Residue-level determinants of a 64-residue minibinder interface on a DUF1579 family protein

The target is a DUF1579 family protein from an Acidobacteriota bacterium, and the sequence shown may be one domain of it. Every structure and every binding outcome reported here comes from computation; none has been measured at the bench.

Target sequence: MRMCSMNSLVAVGILTASFAAVGSAQQGPPKPAPEMAQMTYFEGSWTCSGKMSESPMGPAGAMKSTVAVRKDLNGHFQTGTIKGSMPNMPPFEGRFNSTYDAGTKQYLMMWVDNMGGWSQTASSGWKGDTLVYEGDSHMGAQTMKSRDTFTKSGAASMKHTWEMEMNGKWMPLGDETCSKK

Starting binder sequence: MSLSFLVAYFGQQLDGLNEDDLERATSRRYFGKTDPADLTPEERAILDQVRALRAEYRRRKAAQ

The starting design is a three-helix minibinder modelled against a face of the target made of strands and the loop from Ser53 to Pro59. Helix 1 supplies much of the contact. Its Phe5, Tyr9 and Phe10 lie against a methionine-rich patch that includes the target's Met52, Met57, Met86 and Met89, while Leu3 and Leu6 reach the strand residues Met139, Met144, Trp162 and Met164. Ahead of the helix, the binder's Ser2 hydrogen-bonds to the target's Asp113. Helix 2 places Arg29 and Tyr30 beside the target's Glu54, Ser55 and Pro56, and helix 3 adds Ile46, Gln49, Val50 and Leu53 against Pro56, Met57, Met144 and Met166. Each variant below is compared with the incumbent, the best design up to that point.

The first variant carries Ser2Thr. In the starting design, Ser2 packs against the target's Trp111 and hydrogen-bonds to Asp113. Ser2Thr on the target: probable wash, and the incumbent stays. Modelled Thr2 keeps both contacts. Threonine retains the hydroxyl and adds only a methyl group, which probably explains why so little changes.

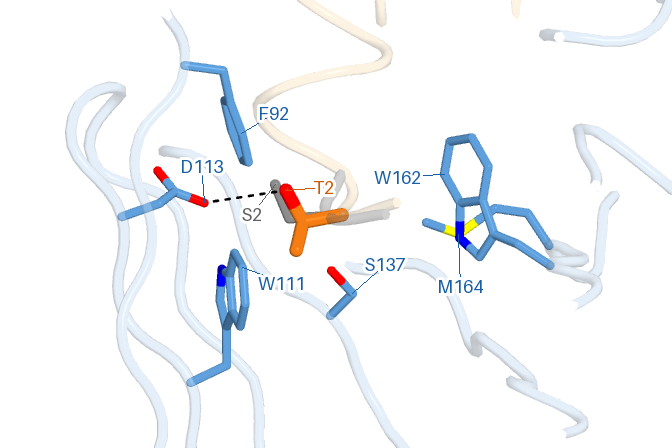
Close-up of Ser2Thr, with the old side chain in gray, the new one in orange and the target's residues, including Trp111 and Asp113, in blue. Dashes in these pictures mark polar contacts in a single prediction; the text follows the consensus of the predictions, so the two can differ.

The next variant combines Phe5Tyr/Tyr9Phe/Val50Ala. Phe5 touches the target's Met52, Met86 and Phe92; Tyr9 touches Met52, Met86 and Met89; Val50, on helix 3, touches Pro56 and Met57. The predicted binding outcome for the trio, with the incumbent as the point of comparison, is a large gain, and all three replacements are carried forward. Tyr5 now meets Met63, Met86 and Phe92, Phe9 meets Met52, Gly61 and Met86, and Ala50 keeps only Met57. Phenylalanine at position 9 may suit these nonpolar neighbors better than tyrosine, but the three replacements arrive together and their shares cannot be separated.

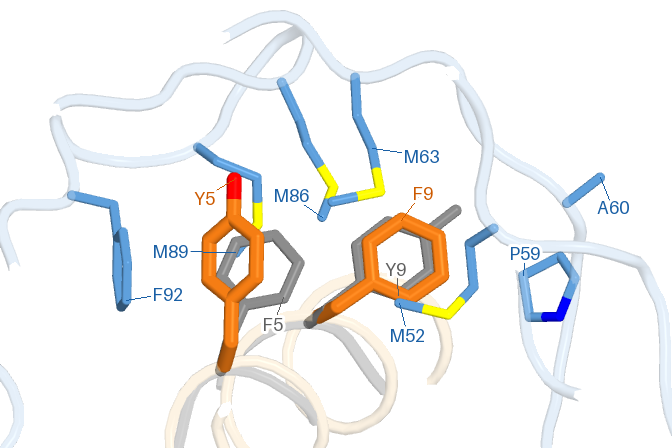
Close-up of Tyr9Phe and Phe5Tyr, with the target's Met52, Met63, Met86, Met89 and Phe92 among the residues drawn.

Phe10Tyr follows on helix 1, where Phe10 packs against the target's Met52, Met57 and Gly58. Predicted binding change for Phe10Tyr: a large decrease. The incumbent stays. Tyr10 still packs on Met52 and Met57, adds Leu173, and gains a side-chain hydrogen bond to the backbone of Ser53. Elsewhere, Tyr5 no longer packs on Met63 or Met86, and Tyr30 loses a hydrogen bond to Glu54. Those losses may contribute, though the local contacts alone do not account for so large a drop.

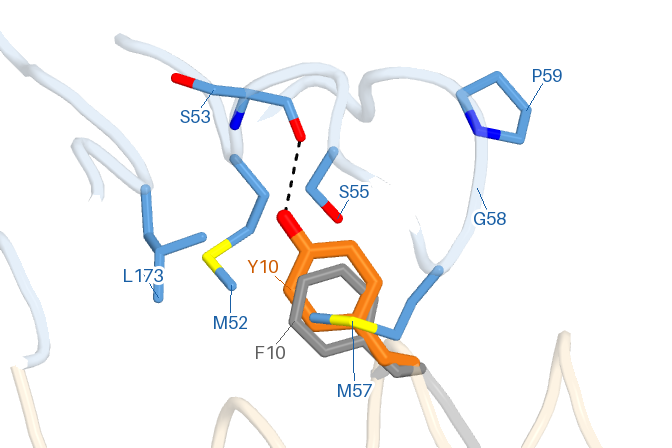
Close-up of Phe10Tyr, with the target's Met52, Ser53, Met57, Gly58 and Leu173 among the residues drawn.

Ala52Pro alters helix 3 at a residue that only grazes the target's Gln142. Predicted binding to the target is what is examined for this variant, and the result is a loss relative to the incumbent, which is retained. Pro52 grazes Gln142 just as alanine does, while Tyr30 loses hydrogen bonds to Glu54 and Ser55, and Gln49 loses one to Gln142. Proline tends to disturb a helix, so the likelier cost is to the binder's own shape rather than to the contact at position 52.

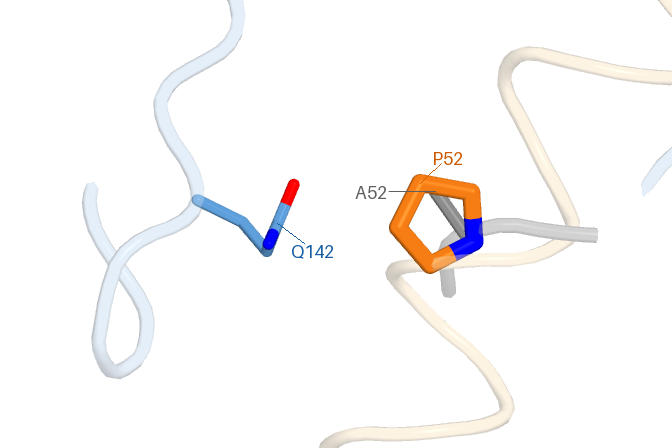
Close-up of Ala52Pro beside the target's Gln142.

Leu22Phe lies on helix 2, where Leu22 makes no lasting contact with the target. Leu22Phe vs. the incumbent: predicted stronger, by a plain margin. The replacement is kept. Phe22 lightly brushes the target's Pro56 and Met57, two nonpolar residues that a larger aromatic ring plausibly suits. The contact is slight, however, and does not fully explain the gain.

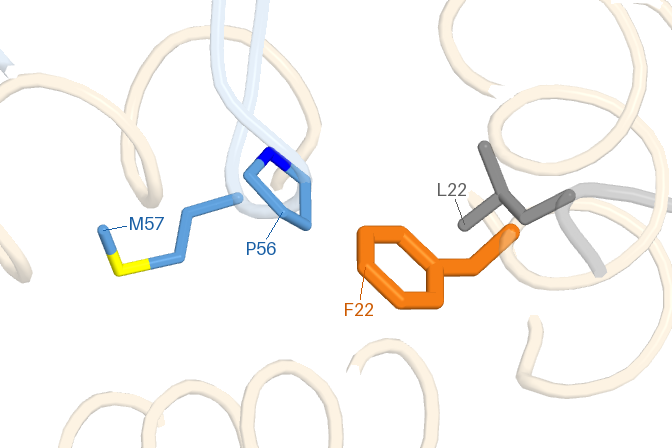
Close-up of Leu22Phe near the target's Pro56 and Met57.

The next variant combines Tyr5Met/Phe9Trp/Leu53Met. In the incumbent, Tyr5 packs against the target's Met52, Met63, Gly84, Met86 and Phe92, and its side chain hydrogen-bonds to the backbone of Ser85. Phe9 packs on Met52, Gly61, Met63, Met86 and Pro87, and Leu53 on Met57, Met139, Gln142 and Met144. The trio on the target: probable impairment, and a large one, so none of it is carried forward. Met5 retains only Met86 and Phe92, and methionine has no hydroxyl with which to keep the bond to Ser85. Trp9 stays well packed and hydrogen-bonds to the backbone of Pro59, while Met53 loses Met139. Which replacement costs most is unresolved.

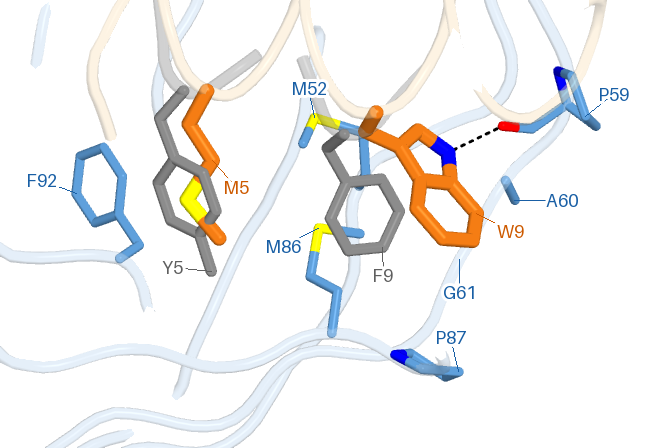
Close-up of Phe9Trp and Tyr5Met, with the target's Met52, Gly61, Met86, Pro87 and Phe92 among the residues drawn.

Phe10Tyr is now tried again, this time with Phe22 in the background. Here Phe10 packs against the target's Met52, Ser53, Ser55, Met57, Gly58 and Pro59. The predicted binding outcome for Phe10Tyr, with the incumbent as the point of comparison, is a gain, and Tyr10 is carried forward. It keeps every one of those packing contacts and adds side-chain hydrogen bonds to the backbone of Ser53 and Leu173. Tyrosine plausibly serves here because its ring packs while its hydroxyl meets polar backbone. Why the same replacement fares so differently in the two backgrounds is not settled by the contacts.

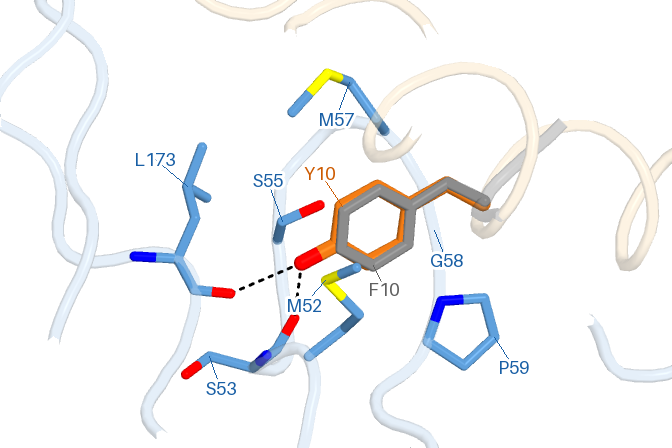
Close-up of Phe10Tyr, with the target's Met52, Ser53, Ser55, Met57, Gly58, Pro59 and Leu173 drawn.

Phe9Gly removes the side chain that packs on the target's Met52, Gly61, Met63, Met86 and Pro87. Predicted binding change for Phe9Gly: a large decrease. The incumbent stays. The model does not place Gly9 reliably, so no new contacts can be read. Loss of the whole aromatic side chain from a nonpolar patch is the likely cause, and glycine's flexibility within a helix may add to it.

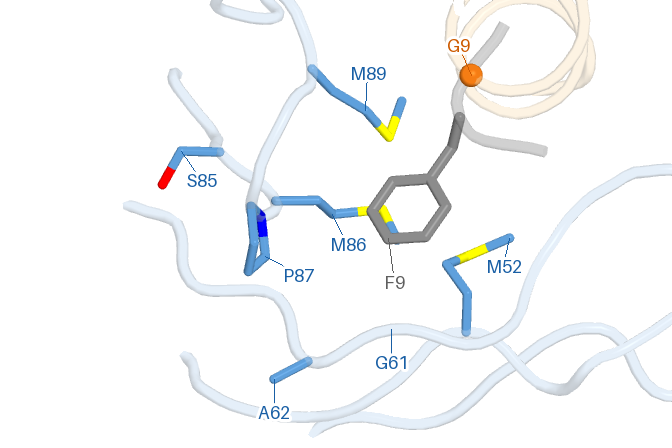
Close-up of Phe9Gly, with the target's Met52, Gly61, Met86 and Pro87 among the residues drawn.

Gln12Ser shortens a helix 1 side chain that packs against the target's Pro87, Asn88 and Met89 and hydrogen-bonds to the backbone of Asn88. Predicted binding to the target is again what is examined, and the result is parity with the incumbent, which is left unchanged. Ser12 keeps Met89 and bonds to Asn88 through its own backbone. That retained link may offset the smaller side chain, which suggests some tolerance at this edge.

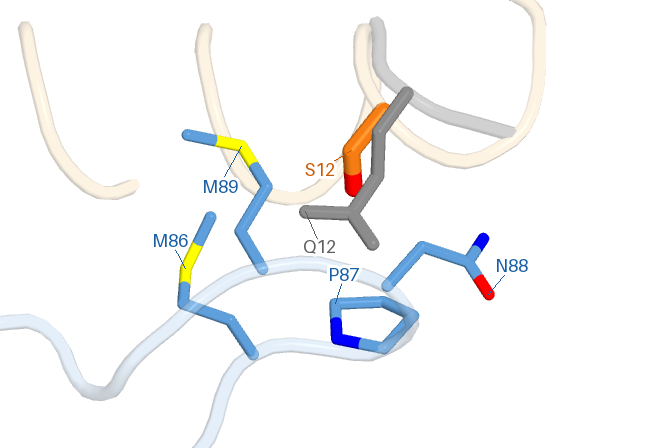
Close-up of Gln12Ser, with the target's Met86, Pro87, Asn88 and Met89 drawn.

The next variant combines Ala8Glu/Phe9Tyr/Arg29His. Ala8 packs against the target's Met115, and Phe9 sits on the methionine patch as before. Arg29 forms a salt bridge with Glu54, hydrogen-bonds to the backbone of Ser55 and Gly58, and packs on Glu54, Gly58 and Pro59. The trio vs. the incumbent: predicted weaker, by a plain margin, and it is set aside. Glu8 touches Met89 and Met115, and Tyr9 gains hydrogen bonds to the backbone of Pro59, Ala60 and Gly61 but loses its packing on Met63. His29 merely grazes Glu54. The lost salt bridge is a plausible cost, though the trio cannot be divided.

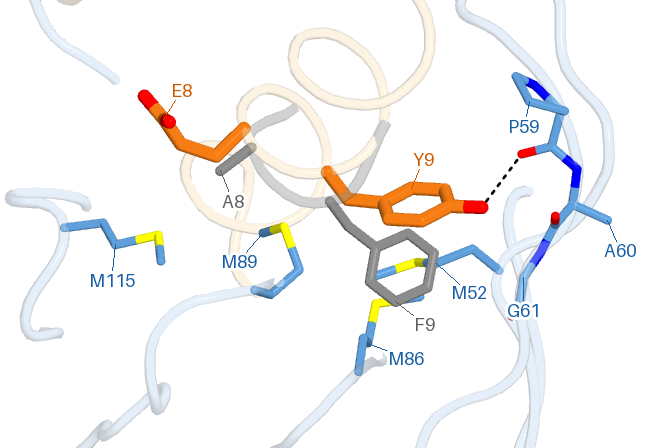
Close-up of Phe9Tyr and Ala8Glu, with the target's Met52, Gly61, Met86, Met89 and Met115 among the residues drawn.

Arg29Tyr tests that helix 2 position alone, replacing the arginine that pairs with the target's Glu54. Arg29Tyr on the target: probable impairment, and a large one, so arginine remains. Tyr29 keeps the packing on Glu54, Gly58 and Pro59 and the hydrogen bonds to the backbone of Ser55 and Gly58. What disappears locally is the salt bridge, since tyrosine carries no positive charge to set against Glu54, and this is the likeliest reason.

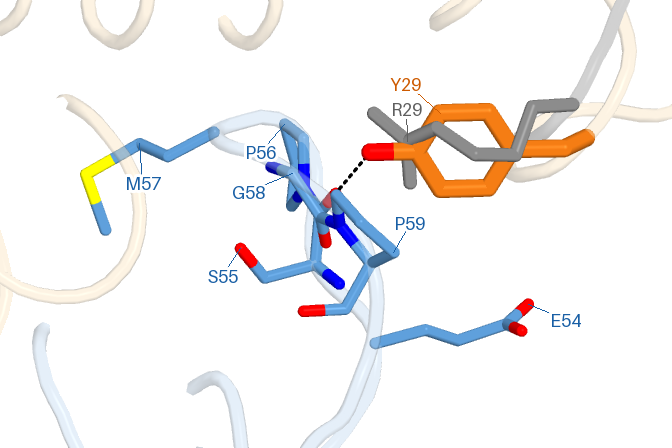
Close-up of Arg29Tyr, with the target's Glu54, Ser55, Gly58 and Pro59 among the residues drawn.

Gln13Asn trims one carbon from a helix 1 side chain that packs on the target's Pro59 and hydrogen-bonds to its backbone. The predicted binding outcome for Gln13Asn, with the incumbent as the point of comparison, is a loss, and glutamine stays. Asn13 still packs on Pro59 but makes no hydrogen bond there, probably because the shorter side chain falls short. Phe9 also loses Met63 and Met86.

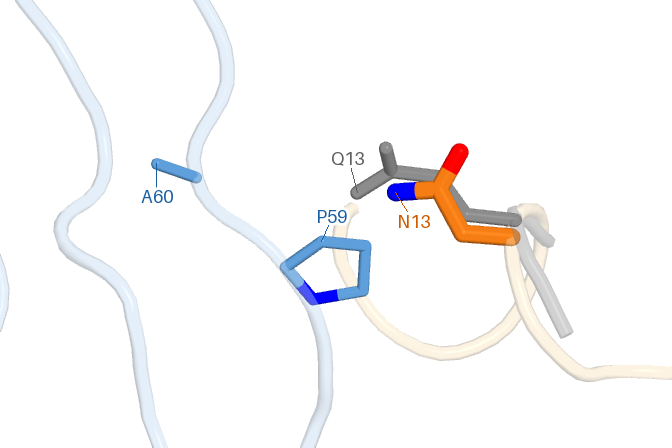
Close-up of Gln13Asn, with the target's Pro59 and Ala60 drawn.

The next variant combines Tyr5Glu/Phe9Glu/Gln12Lys. Tyr5 and Phe9 are the two aromatics on the methionine patch, and Gln12 is the neighbor of Pro87, Asn88 and Met89. Predicted binding change for the trio: a large decrease. The incumbent stays. The model settles on no trustworthy arrangement for the three new residues. Two negative charges replacing aromatic rings on a nonpolar surface are a likely cause, with the part played by Lys12 unknown.

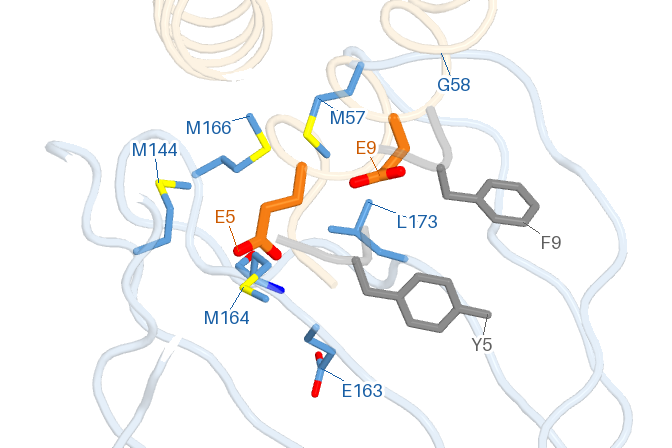
Close-up of Tyr5Glu and Phe9Glu, with the variant laid onto the earlier design's pose and the target's Met57, Met144, Met164 and Leu173 among the residues drawn.

Leu3Thr falls at the start of helix 1. Leu3 packs on the target's Ser137, His138, Met139, Met144 and Met164, and its backbone hydrogen-bonds to Ser137. Predicted binding to the target is what is examined, and the result is a large loss relative to the incumbent, which keeps leucine. Thr3 touches only Ser146 and Met164, and the backbone bond is gone. Threonine is smaller and more polar, so it probably fills this methionine-lined site poorly.

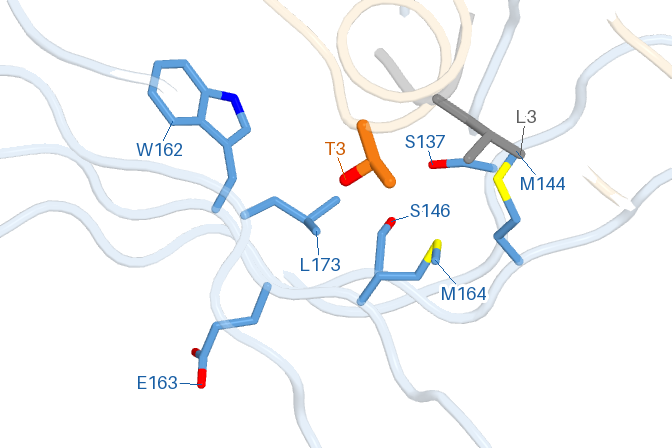
Close-up of Leu3Thr, with the target's Ser137, Met144, Ser146 and Met164 among the residues drawn.

Ile46Glu changes a helix 3 residue that packs on the target's Pro56 and Met171. Ile46Glu vs. the incumbent: predicted much weaker, and isoleucine is retained. Glu46 makes only light contact with Pro56, Met166, Asn167 and Met171. A charged side chain is a poor match for proline and methionine, which likely explains the result.

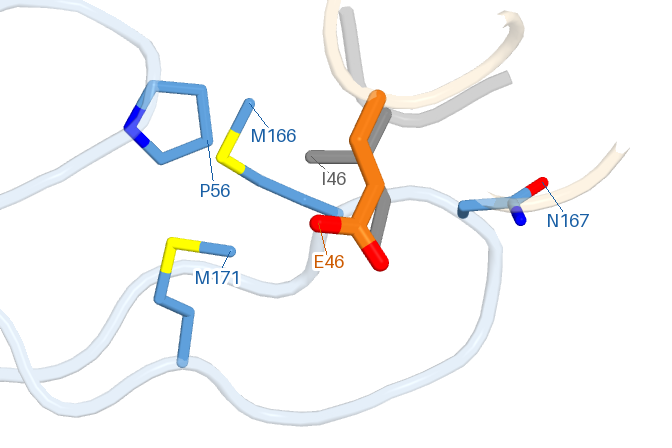
Close-up of Ile46Glu, with the target's Pro56, Met166, Asn167 and Met171 drawn.

The next variant combines Phe9Tyr/Glu42Leu/Ile46Tyr. Phe9 and Ile46 make the nonpolar contacts already described, and Glu42, on helix 3, forms a salt bridge with the target's Lys169. The trio on the target: probable impairment, and a large one, so the incumbent stays. No dependable placement emerges for any of the new side chains. Leucine cannot pair with Lys169, which may contribute, but the three effects are inseparable.

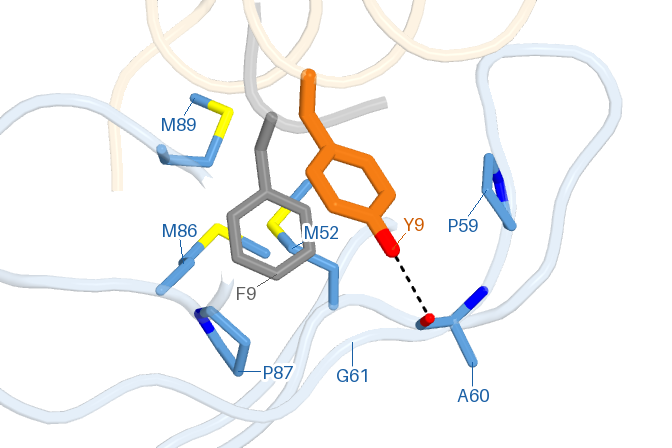
Close-up of Phe9Tyr, with the target's Met52, Gly61, Met86 and Pro87 among the residues drawn.

Phe22Glu revisits the helix 2 position where phenylalanine lightly touches the target's Pro56 and Met57. The predicted binding outcome for Phe22Glu, with the incumbent as the point of comparison, is a loss, and phenylalanine stays. Glu22 makes no steady contact with the target, and Gln12 loses its hydrogen bond to the backbone of Asn88. A charge offers little to Pro56 and Met57, the probable reason.

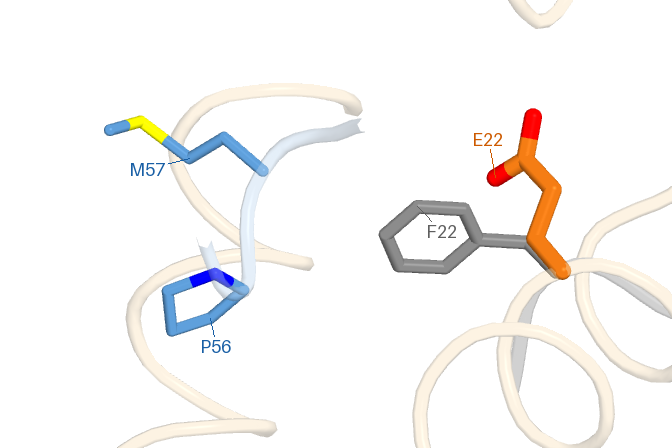
Close-up of Phe22Glu near the target's Pro56 and Met57.

The last variant combines Val7Trp/Tyr30Met/Ala52Tyr. Val7 packs on the target's Met139, Tyr30 on Glu54, Ser55 and Pro56, and Ala52 grazes Gln142. Predicted binding change for the trio: a large decrease, and none of it is adopted. Trp7 adds Met57, Met30 keeps all three of tyrosine's contacts, and Tyr52 packs on Gln142 and hydrogen-bonds to it through its backbone. Meanwhile Met1 and Tyr5 lose Met52, and Ser2 loses Phe92. The local contacts do not explain the drop.

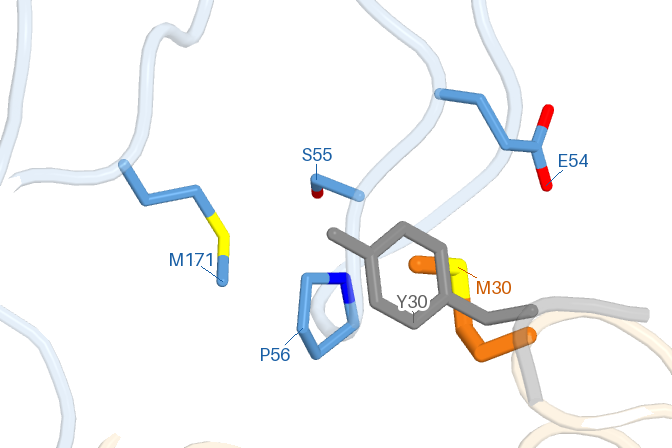
Close-up of Tyr30Met, with the target's Glu54, Ser55, Pro56 and Met171 drawn.

The overall best is therefore the incumbent that first gained Tyr10. It differs from the starting design by Phe5Tyr/Tyr9Phe/Phe10Tyr/Leu22Phe/Val50Ala and is predicted to bind far better than that design.

Final binder sequence: MSLSYLVAFYGQQLDGLNEDDFERATSRRYFGKTDPADLTPEERAILDQARALRAEYRRRKAAQ

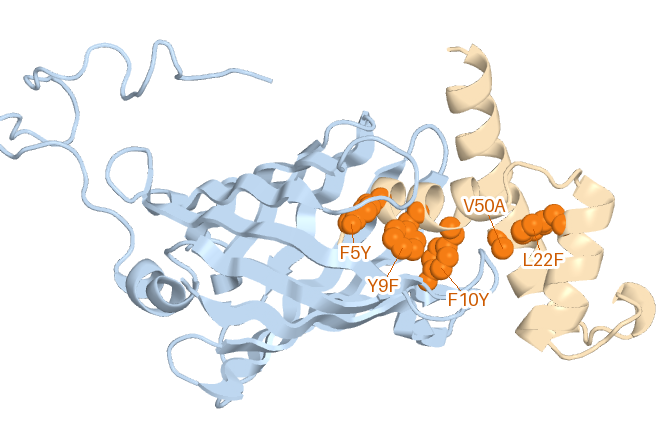
The whole final complex, with the target in pale blue, the binder in pale orange and the side chains that differ from the start as orange spheres.

Taken together, the predictions favor a binder whose first helix covers the target's methionine-rich strands with nonpolar and aromatic side chains. Position 9 needs a large aromatic: glycine alone is costly, and phenylalanine is the best residue seen, although tyrosine, tryptophan and glutamate there are judged only in combinations. Tyrosine suits position 5, where it both packs and reaches the backbone of Ser85, again on combined evidence. Position 3 favors leucine over threonine, and position 46 favors isoleucine over glutamate. Tyrosine at position 10 helps in the final background but not in an earlier one, so its value depends on context.

Around the loop from Ser53 to Pro59, polar groups matter as well. Arginine at position 29 answers the charge of Glu54, and glutamine at position 13 reaches the backbone of Pro59 where asparagine does not. Phenylalanine at position 22 is favored over both leucine and glutamate, despite its light contact. Position 12 tolerates serine. The predictions advise against acidic side chains facing the target's methionines and prolines, against losing the partner of Glu54, and against proline at position 52 in helix 3.